Designing an antibody against a DinB-like protein from Capnocytophaga

The target is a DinB-like domain-containing protein from Capnocytophaga, possibly just one domain of it. Its site spans helices and loops, pairing a strongly acidic surface with leucine and aromatic side chains.

Target sequence: MDTLILKTQFEANFGLILKNLEGISAEESLIFPQNEANCVNWLLGHLIYSRNLVLKILGKNSVWNDEHFAFYGRYINAKDVTEKLIDFELLKSYFQQTYKPLMDGLEQFENQPKSNIVELSFLSLHEIYHCGQIGYARRLLGKEGMIK

Starting antibody Fv: VH: DVQLQESGPSLVKPSQTLSLTCSVTGDSVSRDSWSWIRKFPGNRLEYMGYVRLLRGAIYNPSLKSRISITRDTSKNQYYLDLNSVTTEDTATYYCANRILDYWGQGTLVTVSA VL: DIVLTQSPATLSVTPGNSVSLSCRASQSVDIALHWYQQKSHESPRLLIKFANELVSGIPSRFSGSGSGTDFTLSINSVETEDFGMYFCQQALSKIFTFGGGTKLEIK

The two are predicted to dock like this:
Amino acid sequence: MDTLILKTQFEANFGLILKNLEGISAEESLIFPQNEANCVNWLLGHLIYSRNLVLKILGKNSVWNDEHFAFYGRYINAKDVTEKLIDFELLKSYFQQTYKPLMDGLEQFENQPKSNIVELSFLSLHEIYHCGQIGYARRLLGKEGMIK
Amino acid sequence: DVQLQESGPSLVKPSQTLSLTCSVTGDSVSRDSWSWIRKFPGNRLEYMGYVRLLRGAIYNPSLKSRISITRDTSKNQYYLDLNSVTTEDTATYYCANRILDYWGQGTLVTVSA
Amino acid sequence: DIVLTQSPATLSVTPGNSVSLSCRASQSVDIALHWYQQKSHESPRLLIKFANELVSGIPSRFSGSGSGTDFTLSINSVETEDFGMYFCQQALSKIFTFGGGTKLEIK
Repeated sequence: MDTLILKTQFEANFGLILKNLEGISAEESLIFPQNEANCVNWLLGHLIYSRNLVLKILGKNSVWNDEHFAFYGRYINAKDVTEKLIDFELLKSYFQQTYKPLMDGLEQFENQPKSNIVELSFLSLHEIYHCGQIGYARRLLGKEGMIK
Repeated sequence: DVQLQESGPSLVKPSQTLSLTCSVTGDSVSRDSWSWIRKFPGNRLEYMGYVRLLRGAIYNPSLKSRISITRDTSKNQYYLDLNSVTTEDTATYYCANRILDYWGQGTLVTVSA
Repeated sequence: DIVLTQSPATLSVTPGNSVSLSCRASQSVDIALHWYQQKSHESPRLLIKFANELVSGIPSRFSGSGSGTDFTLSINSVETEDFGMYFCQQALSKIFTFGGGTKLEIK
């Protein structure tokens, strides 16, 4: 029961994030909205960072070296790390690689402490929050919304 | 679809500047970053550098003092200038996009007296 | 610089047989490793991106594997059009580097 709900949420989030990324070029992903908002590149990297936290709870390895990519982590202003941001196509590949180990880990995730279930639920909601930021940034780039 | 075409001289004398043009069709040069690569005799490939829309160009350190990569969005072209060439710069020069999935045909440039 | 070492330098194969080509990086490139084919008088053609992602339009007999420092390009049931040069390329750093190539030739 708990794994079905979490699995459904993370799978839906994956698809929605991919929809919001459609048609965004590598150069467009580096355009910063006004008022200190983060660019699409950073937002995607931050989603990968968050999925790596999920993977750790599930007993799975991160898809990248966490120390090397800490500039996608919490409390980072993306404008301060602009020259560190990696190629957008590499980010999309890392994001794709989170899918299978995350789904497998949720399938195998039984008899977990309530605190782990609560944390995974929060990370699912936090993920859709950032998906919404990408959707908004997408509209600012002049593209149509993908989630109606 | 995206197509790239190199143009420029096939023969350059030592100490001169090698200047090449890449013409891009099927996409705008402002939507991607754009690369120059060369292939030496003996099949060694060297990534020379790339030009970005907002943050300028990034060059291979082995070429930094001699290389310039620029673009002209109104012509949908980007350019390579390589200064002070020697016979060691004889190679086939390719233009390509950043992730190297679209390549030009390549143009052989010979540096000789 | 990240150095990529390809082996073997030359691989002779009878069409229909399967082969594997190796690429080793001097330091980890994670998944950021691409494979190219280049036939005589042609530009390089991207086959595999990010270690194992088959590019659209490339025959399914090509596959890639590996991560970190050790990578393999596999060709199941080599066809006559597959002969040529194969290069690996790391895409982790801003300035990419290429391997020295493996020549695939008819036995």

Numbering runs sequentially along each chain, and antibody residues are marked heavy or light. Each candidate is built on and compared with the template, the best design so far. All structures and outcomes are computed, and none has been checked by experiment.

1. What comes of light Ile31Val + light Glu53Asp? Light Ile31 rests against target Leu90, Tyr94 and Gln97, and light Glu53 hydrogen-bonds to target Ser93. Prediction: The candidate ranks far lower, with no reliable binding pose. Both side chains keep their character but lose a carbon, so reduced reach may be responsible.

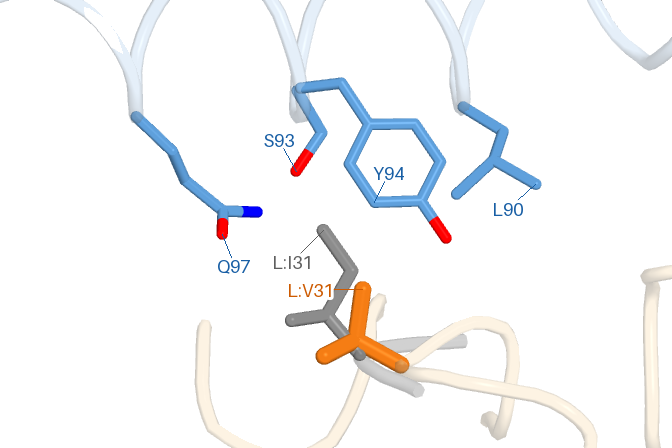
Light Ile31Val beside target Leu90, Ser93, Tyr94 and Gln97, with the old side chain gray, the new one orange and target residues blue. Each close-up shows one of several predicted models, with close polar atoms joined by dashes; the text counts only contacts that most of the models share.

2. How does heavy Asp32Asn + heavy Leu53Tyr + heavy Ile99Met fare? Heavy Asp32 grazes target Glu27, heavy Leu53 lies against it, and heavy Ile99 meets target Glu89. Prediction: The modelled interface deteriorates sharply. Without a dependable pose, the cause is uncertain, though tyrosine and methionine may fit poorly where branched aliphatic side chains sat.

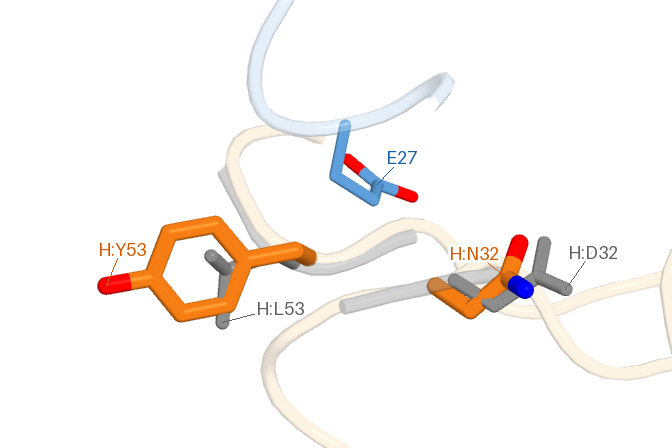
Heavy Leu53Tyr and heavy Asp32Asn near target Glu27.

3. What happens with heavy Arg55Phe + light Phe96Tyr? Heavy Arg55 leans on target Thr82, while light Phe96 only brushes target Asp87. Prediction: The calculation strongly disfavors the pair and cannot place the antibody with confidence. Losing a flexible, positive side chain at an acidic site could be costly, although the added hydroxyl may also contribute.

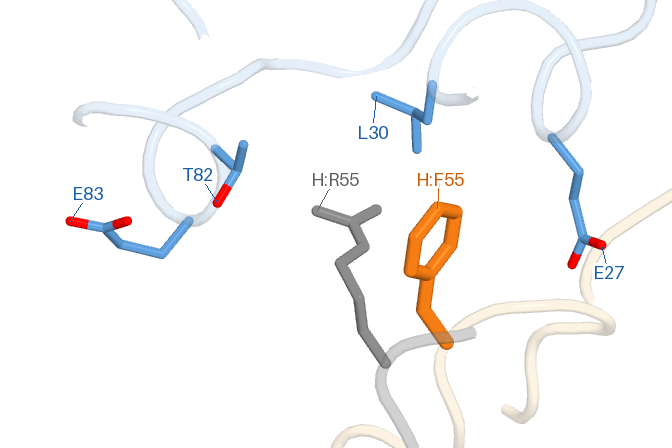
Heavy Arg55Phe with target Glu27, Leu30, Thr82 and Glu83.

4. What is the effect of heavy Leu54Asp + light Leu92Ile? Both leucines make marginal contacts, the heavy one with target Glu27 and Ile31, the light one with target Leu90. Prediction: The modelled interaction gets much weaker, and no trustworthy pose emerges. Aspartate brings negative charge toward target Glu27, so repulsion is a plausible cause.

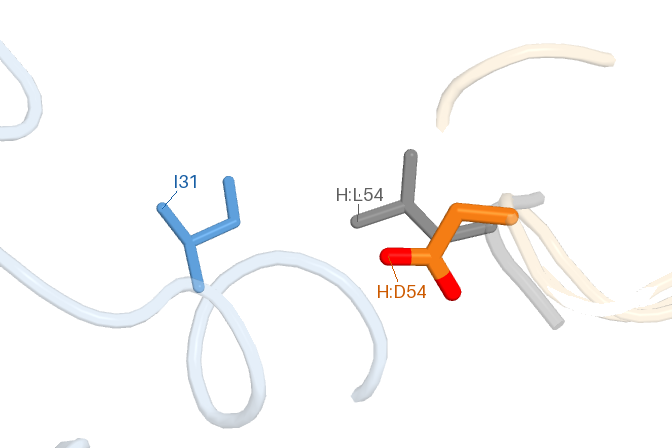
Heavy Leu54Asp near target Ile31, overlaid on the template's pose.

5. Where does heavy Arg52Lys + heavy Leu54Phe + light Phe50Pro rank? Heavy Arg52 forms a salt bridge with target Glu83, heavy Leu54 skims target Glu27 and Ile31, and light Phe50 covers target Glu89, Leu90 and Ser93. Prediction: It falls far below the template, its pose unresolved. Proline cannot supply an aromatic ring's broad surface, making it one suspect among three.

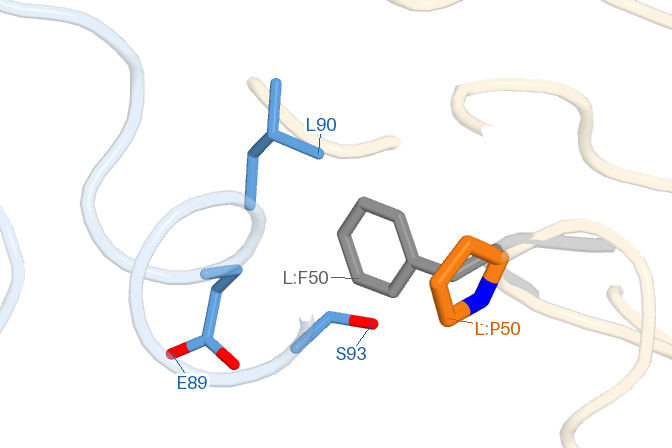
Light Phe50Pro with target Glu89, Leu90 and Ser93, overlaid on the template's pose.

6. What does heavy Leu53Gly + heavy Arg55Tyr + light Lys94Arg do? Heavy Leu53 contacts target Glu27, and heavy Arg55 contacts target Thr82. Light Lys94 holds target Glu83 through a salt bridge and a hydrogen bond to its backbone. Prediction: The combination is very damaging in the model, leaving no credible pose. Glycine removes a packing surface and tyrosine removes a positive charge, either of which might matter.

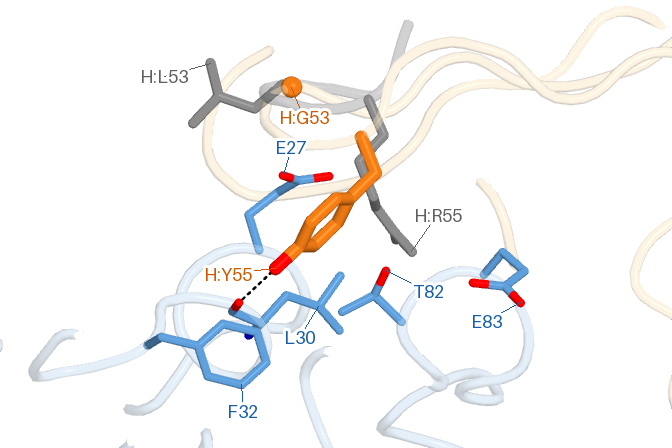
Heavy Arg55Tyr and heavy Leu53Gly with target Glu27, Leu30, Phe32, Thr82 and Glu83.

7. How does the calculation treat heavy Arg31Tyr + light Asp30Met + light Lys94Tyr? Heavy Arg31 touches target Ser25, hydrogen-bonds to it through backbone, and pairs with target Glu28, though the like charge of target Lys143 is close. Light Asp30 hydrogen-bonds to target Tyr94, and light Lys94 pairs with target Glu83. Prediction: The candidate is heavily disfavored, and its placement is uncertain. None of the replacements can form a salt bridge, so too much polar anchoring probably goes at once.

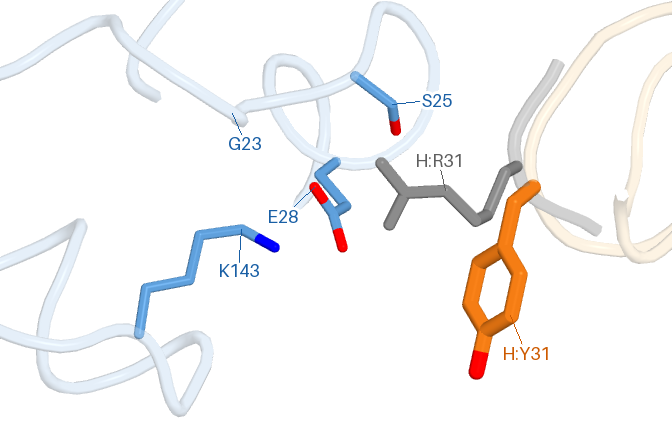
Heavy Arg31Tyr with target Gly23, Ser25, Glu28 and Lys143, overlaid on the template's pose.

8. What follows from heavy Ser33Gly + light Asp30Asn? Heavy Ser33 hydrogen-bonds to target Glu27, as light Asp30 does to target Tyr94. Prediction: The modelled interaction weakens greatly, with no convincing pose. Glycine lacks the hydroxyl, and neutral asparagine generally accepts hydrogen bonds less strongly than aspartate, so both links may suffer.

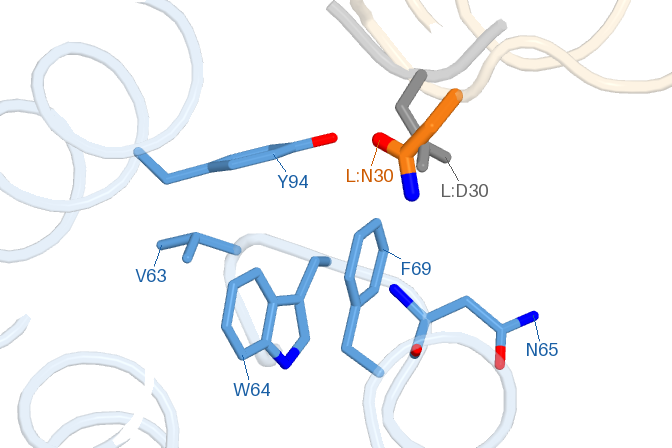
Light Asp30Asn with target Val63, Trp64, Asn65, Phe69 and Tyr94.

9. What about heavy Leu53Arg + light Glu53Leu? Heavy Leu53 sits against target Glu27, and light Glu53 hydrogen-bonds to target Ser93. Prediction: This pair ranks much lower and yields no reliable complex. Arginine might seem suited to a glutamate neighbor, but any benefit is apparently outweighed, perhaps by altered packing or by leucine's inability to make the side-chain hydrogen bond.

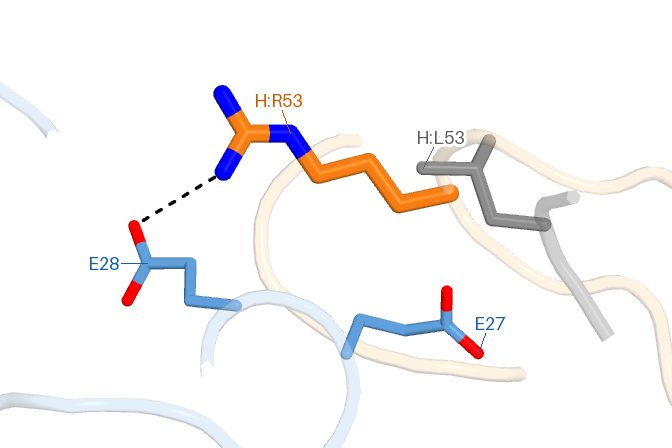
Heavy Leu53Arg near target Glu27 and Glu28.

10. How does heavy Arg31Lys + heavy Ile99Asp compare? Heavy Arg31 engages target Ser25 and Glu28, and heavy Ile99 lies against target Glu89. Prediction: The modelled interface deteriorates severely, and the pose becomes doubtful. Aspartate beside a glutamate is likely repulsive, while lysine keeps arginine's charge but loses its flat hydrogen-bonding group.

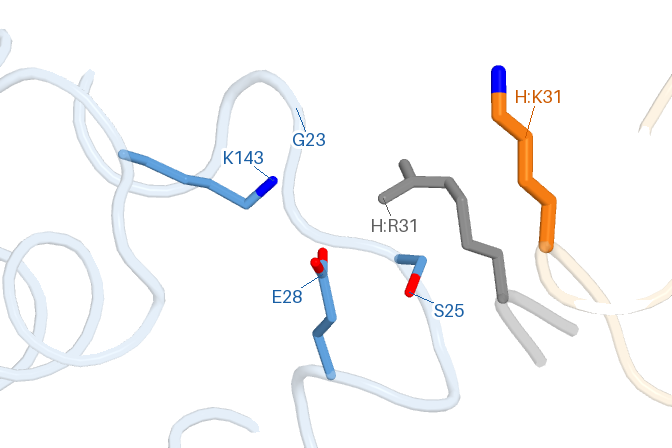
Heavy Arg31Lys with target Gly23, Ser25, Glu28 and Lys143.

11. What comes of heavy Val29Ile + light Ile31Phe? Heavy Val29 has no consistent target contact, whereas light Ile31 touches target Leu90, Tyr94 and Gln97. Prediction: The candidate ranks higher and becomes the template. Heavy Ile29 stays off the target, and light Phe31 packs only against target Gln97. Light Ala32 loses target Leu90, light Glu53 loses its hydrogen bond to target Ser93, and light Lys94 loses its salt bridge. These contacts do not explain the gain, and neither mutation is tested alone.

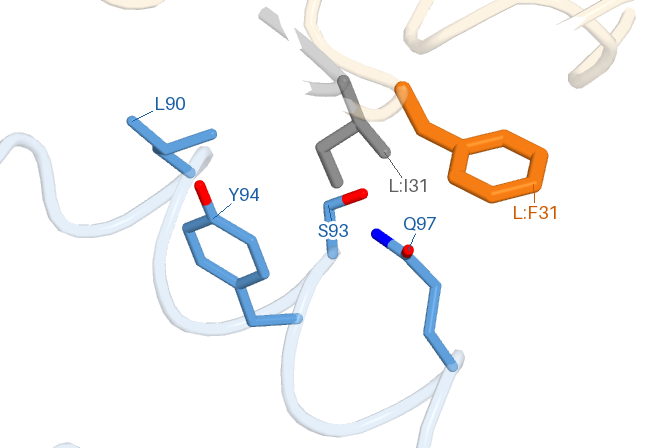
Light Ile31Phe with target Leu90, Ser93, Tyr94 and Gln97.

12. What happens with heavy Ser30Thr + heavy Gly56Pro? Heavy Ser30 grazes target Glu27, and heavy Gly56 makes no lasting contact. Prediction: The modelled interface improves, and both mutations enter the template. Heavy Thr30 still only grazes target Glu27, heavy Pro56 brushes target Glu83, and heavy Arg31 gains a backbone-to-backbone hydrogen bond with target Glu27. Both replacements restrict backbone freedom, so the benefit may come from better-shaped loops.

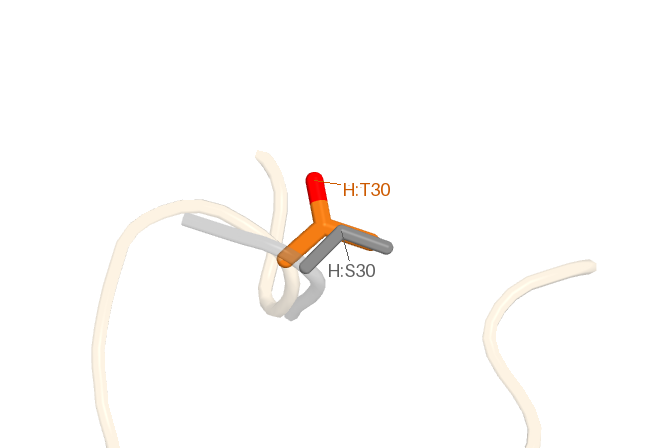
Heavy Ser30Thr, with no target residue near enough to draw.

13. How does heavy Arg52Tyr + heavy Leu54Ile fare? Heavy Arg52 is salt-bridged to target Glu83, and heavy Leu54 skims target Glu27. Prediction: The pair is strongly disfavored, so the template stands. Heavy Tyr52 packs against target Glu27 and Leu30, and heavy Ile54 also reaches that leucine. The salt bridge disappears, however, and heavy Arg31 loses its packing on target Ser25 and its backbone bond to target Glu27. Bulk in this loop may displace the neighboring one.

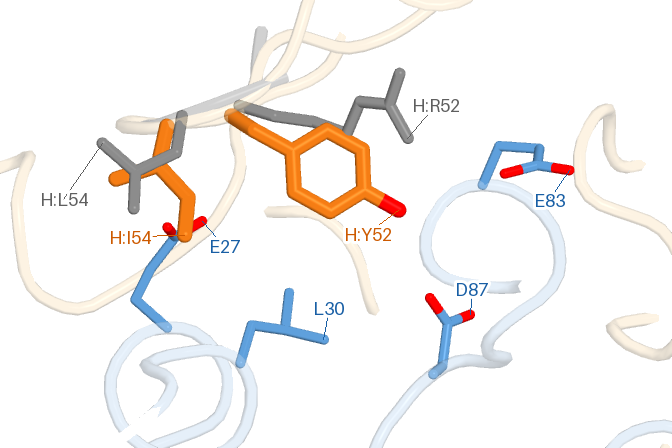
Heavy Leu54Ile and heavy Arg52Tyr with target Glu27, Leu30, Glu83 and Asp87.

14. What is the effect of heavy Arg52Gly + heavy Leu54Val + heavy Ala57Pro? Heavy Arg52 pairs with target Glu83, heavy Leu54 skims target Glu27, and heavy Ala57 has no regular contact. Prediction: The modelled interaction gets stronger, and all three mutations are kept. Heavy Gly52 just brushes target Glu27, and heavy Pro57 remains clear of the target. Heavy Val54 packs on target Leu30 and hydrogen-bonds through its backbone to target Glu27, while light Lys94 gains a bond to the backbone of target Leu85. The salt bridge is thus dispensable in this combination, perhaps because smaller side chains let the loop settle closer.

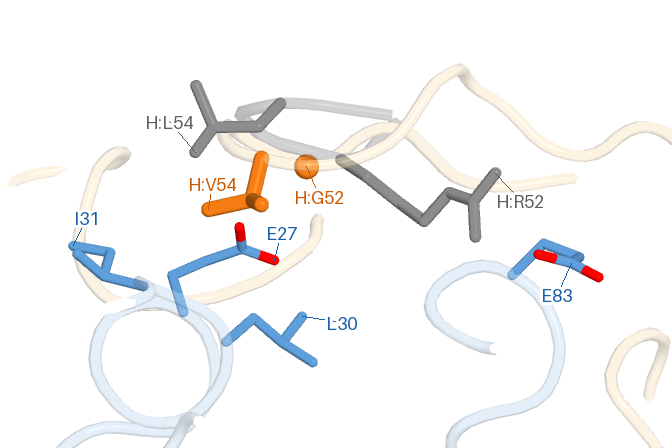
Heavy Leu54Val and heavy Arg52Gly with target Glu27, Leu30, Ile31 and Glu83.

Candidate 14 is the best overall, ranking far above the start with a confidently predicted interface. It carries heavy Val29Ile + Ser30Thr + Arg52Gly + Leu54Val + Gly56Pro + Ala57Pro, together with light Ile31Phe.

Final sequence: VH: DVQLQESGPSLVKPSQTLSLTCSVTGDSITRDSWSWIRKFPGNRLEYMGYVGLVRPPIYNPSLKSRISITRDTSKNQYYLDLNSVTTEDTATYYCANRILDYWGQGTLVTVSA VL: DIVLTQSPATLSVTPGNSVSLSCRASQSVDFALHWYQQKSHESPRLLIKFANELVSGIPSRFSGSGSGTDFTLSINSVETEDFGMYFCQQALSKIFTFGGGTKLEIK

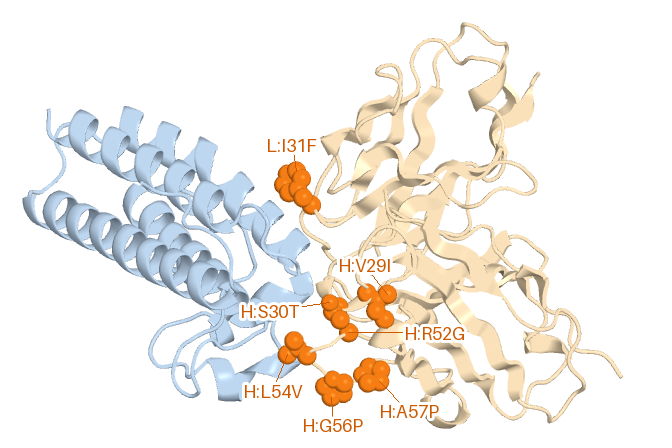
The final complex, with the target pale blue, the antibody pale orange and mutated side chains as orange spheres.

What does this target want from a binder? The predictions favor positive partners for its acids: heavy Arg31 at target Glu28 and heavy Arg98 at target Asp87. Target Glu27 takes hydrogen bonds from heavy Ser33 and the backbones of heavy Leu53 and Val54. Long, basic heavy Arg55 bonds to the backbones of target Thr82 and Leu85, and light Lys94 also reaches the latter.

Hydrophobic side chains supply packing: heavy Leu53 on target Glu27, heavy Val54 on target Leu30, and heavy Ile99 on target Glu89. Aromatic light Phe50 spans target Glu89, Leu90 and Ser93, light Phe31 meets target Gln97, and light Asp30 accepts a hydrogen bond from target Tyr94.

The calculation also favors a compact heavy CDR-H2, with small residues at 52 and 54 and prolines at 56 and 57. It argues against aromatics at heavy 52 to 55, aspartate at heavy 54 or 99, and stripping the polar groups from heavy 31, heavy 33 or light 30. Because every mutation is tested in company, these preferences remain inferences from combinations.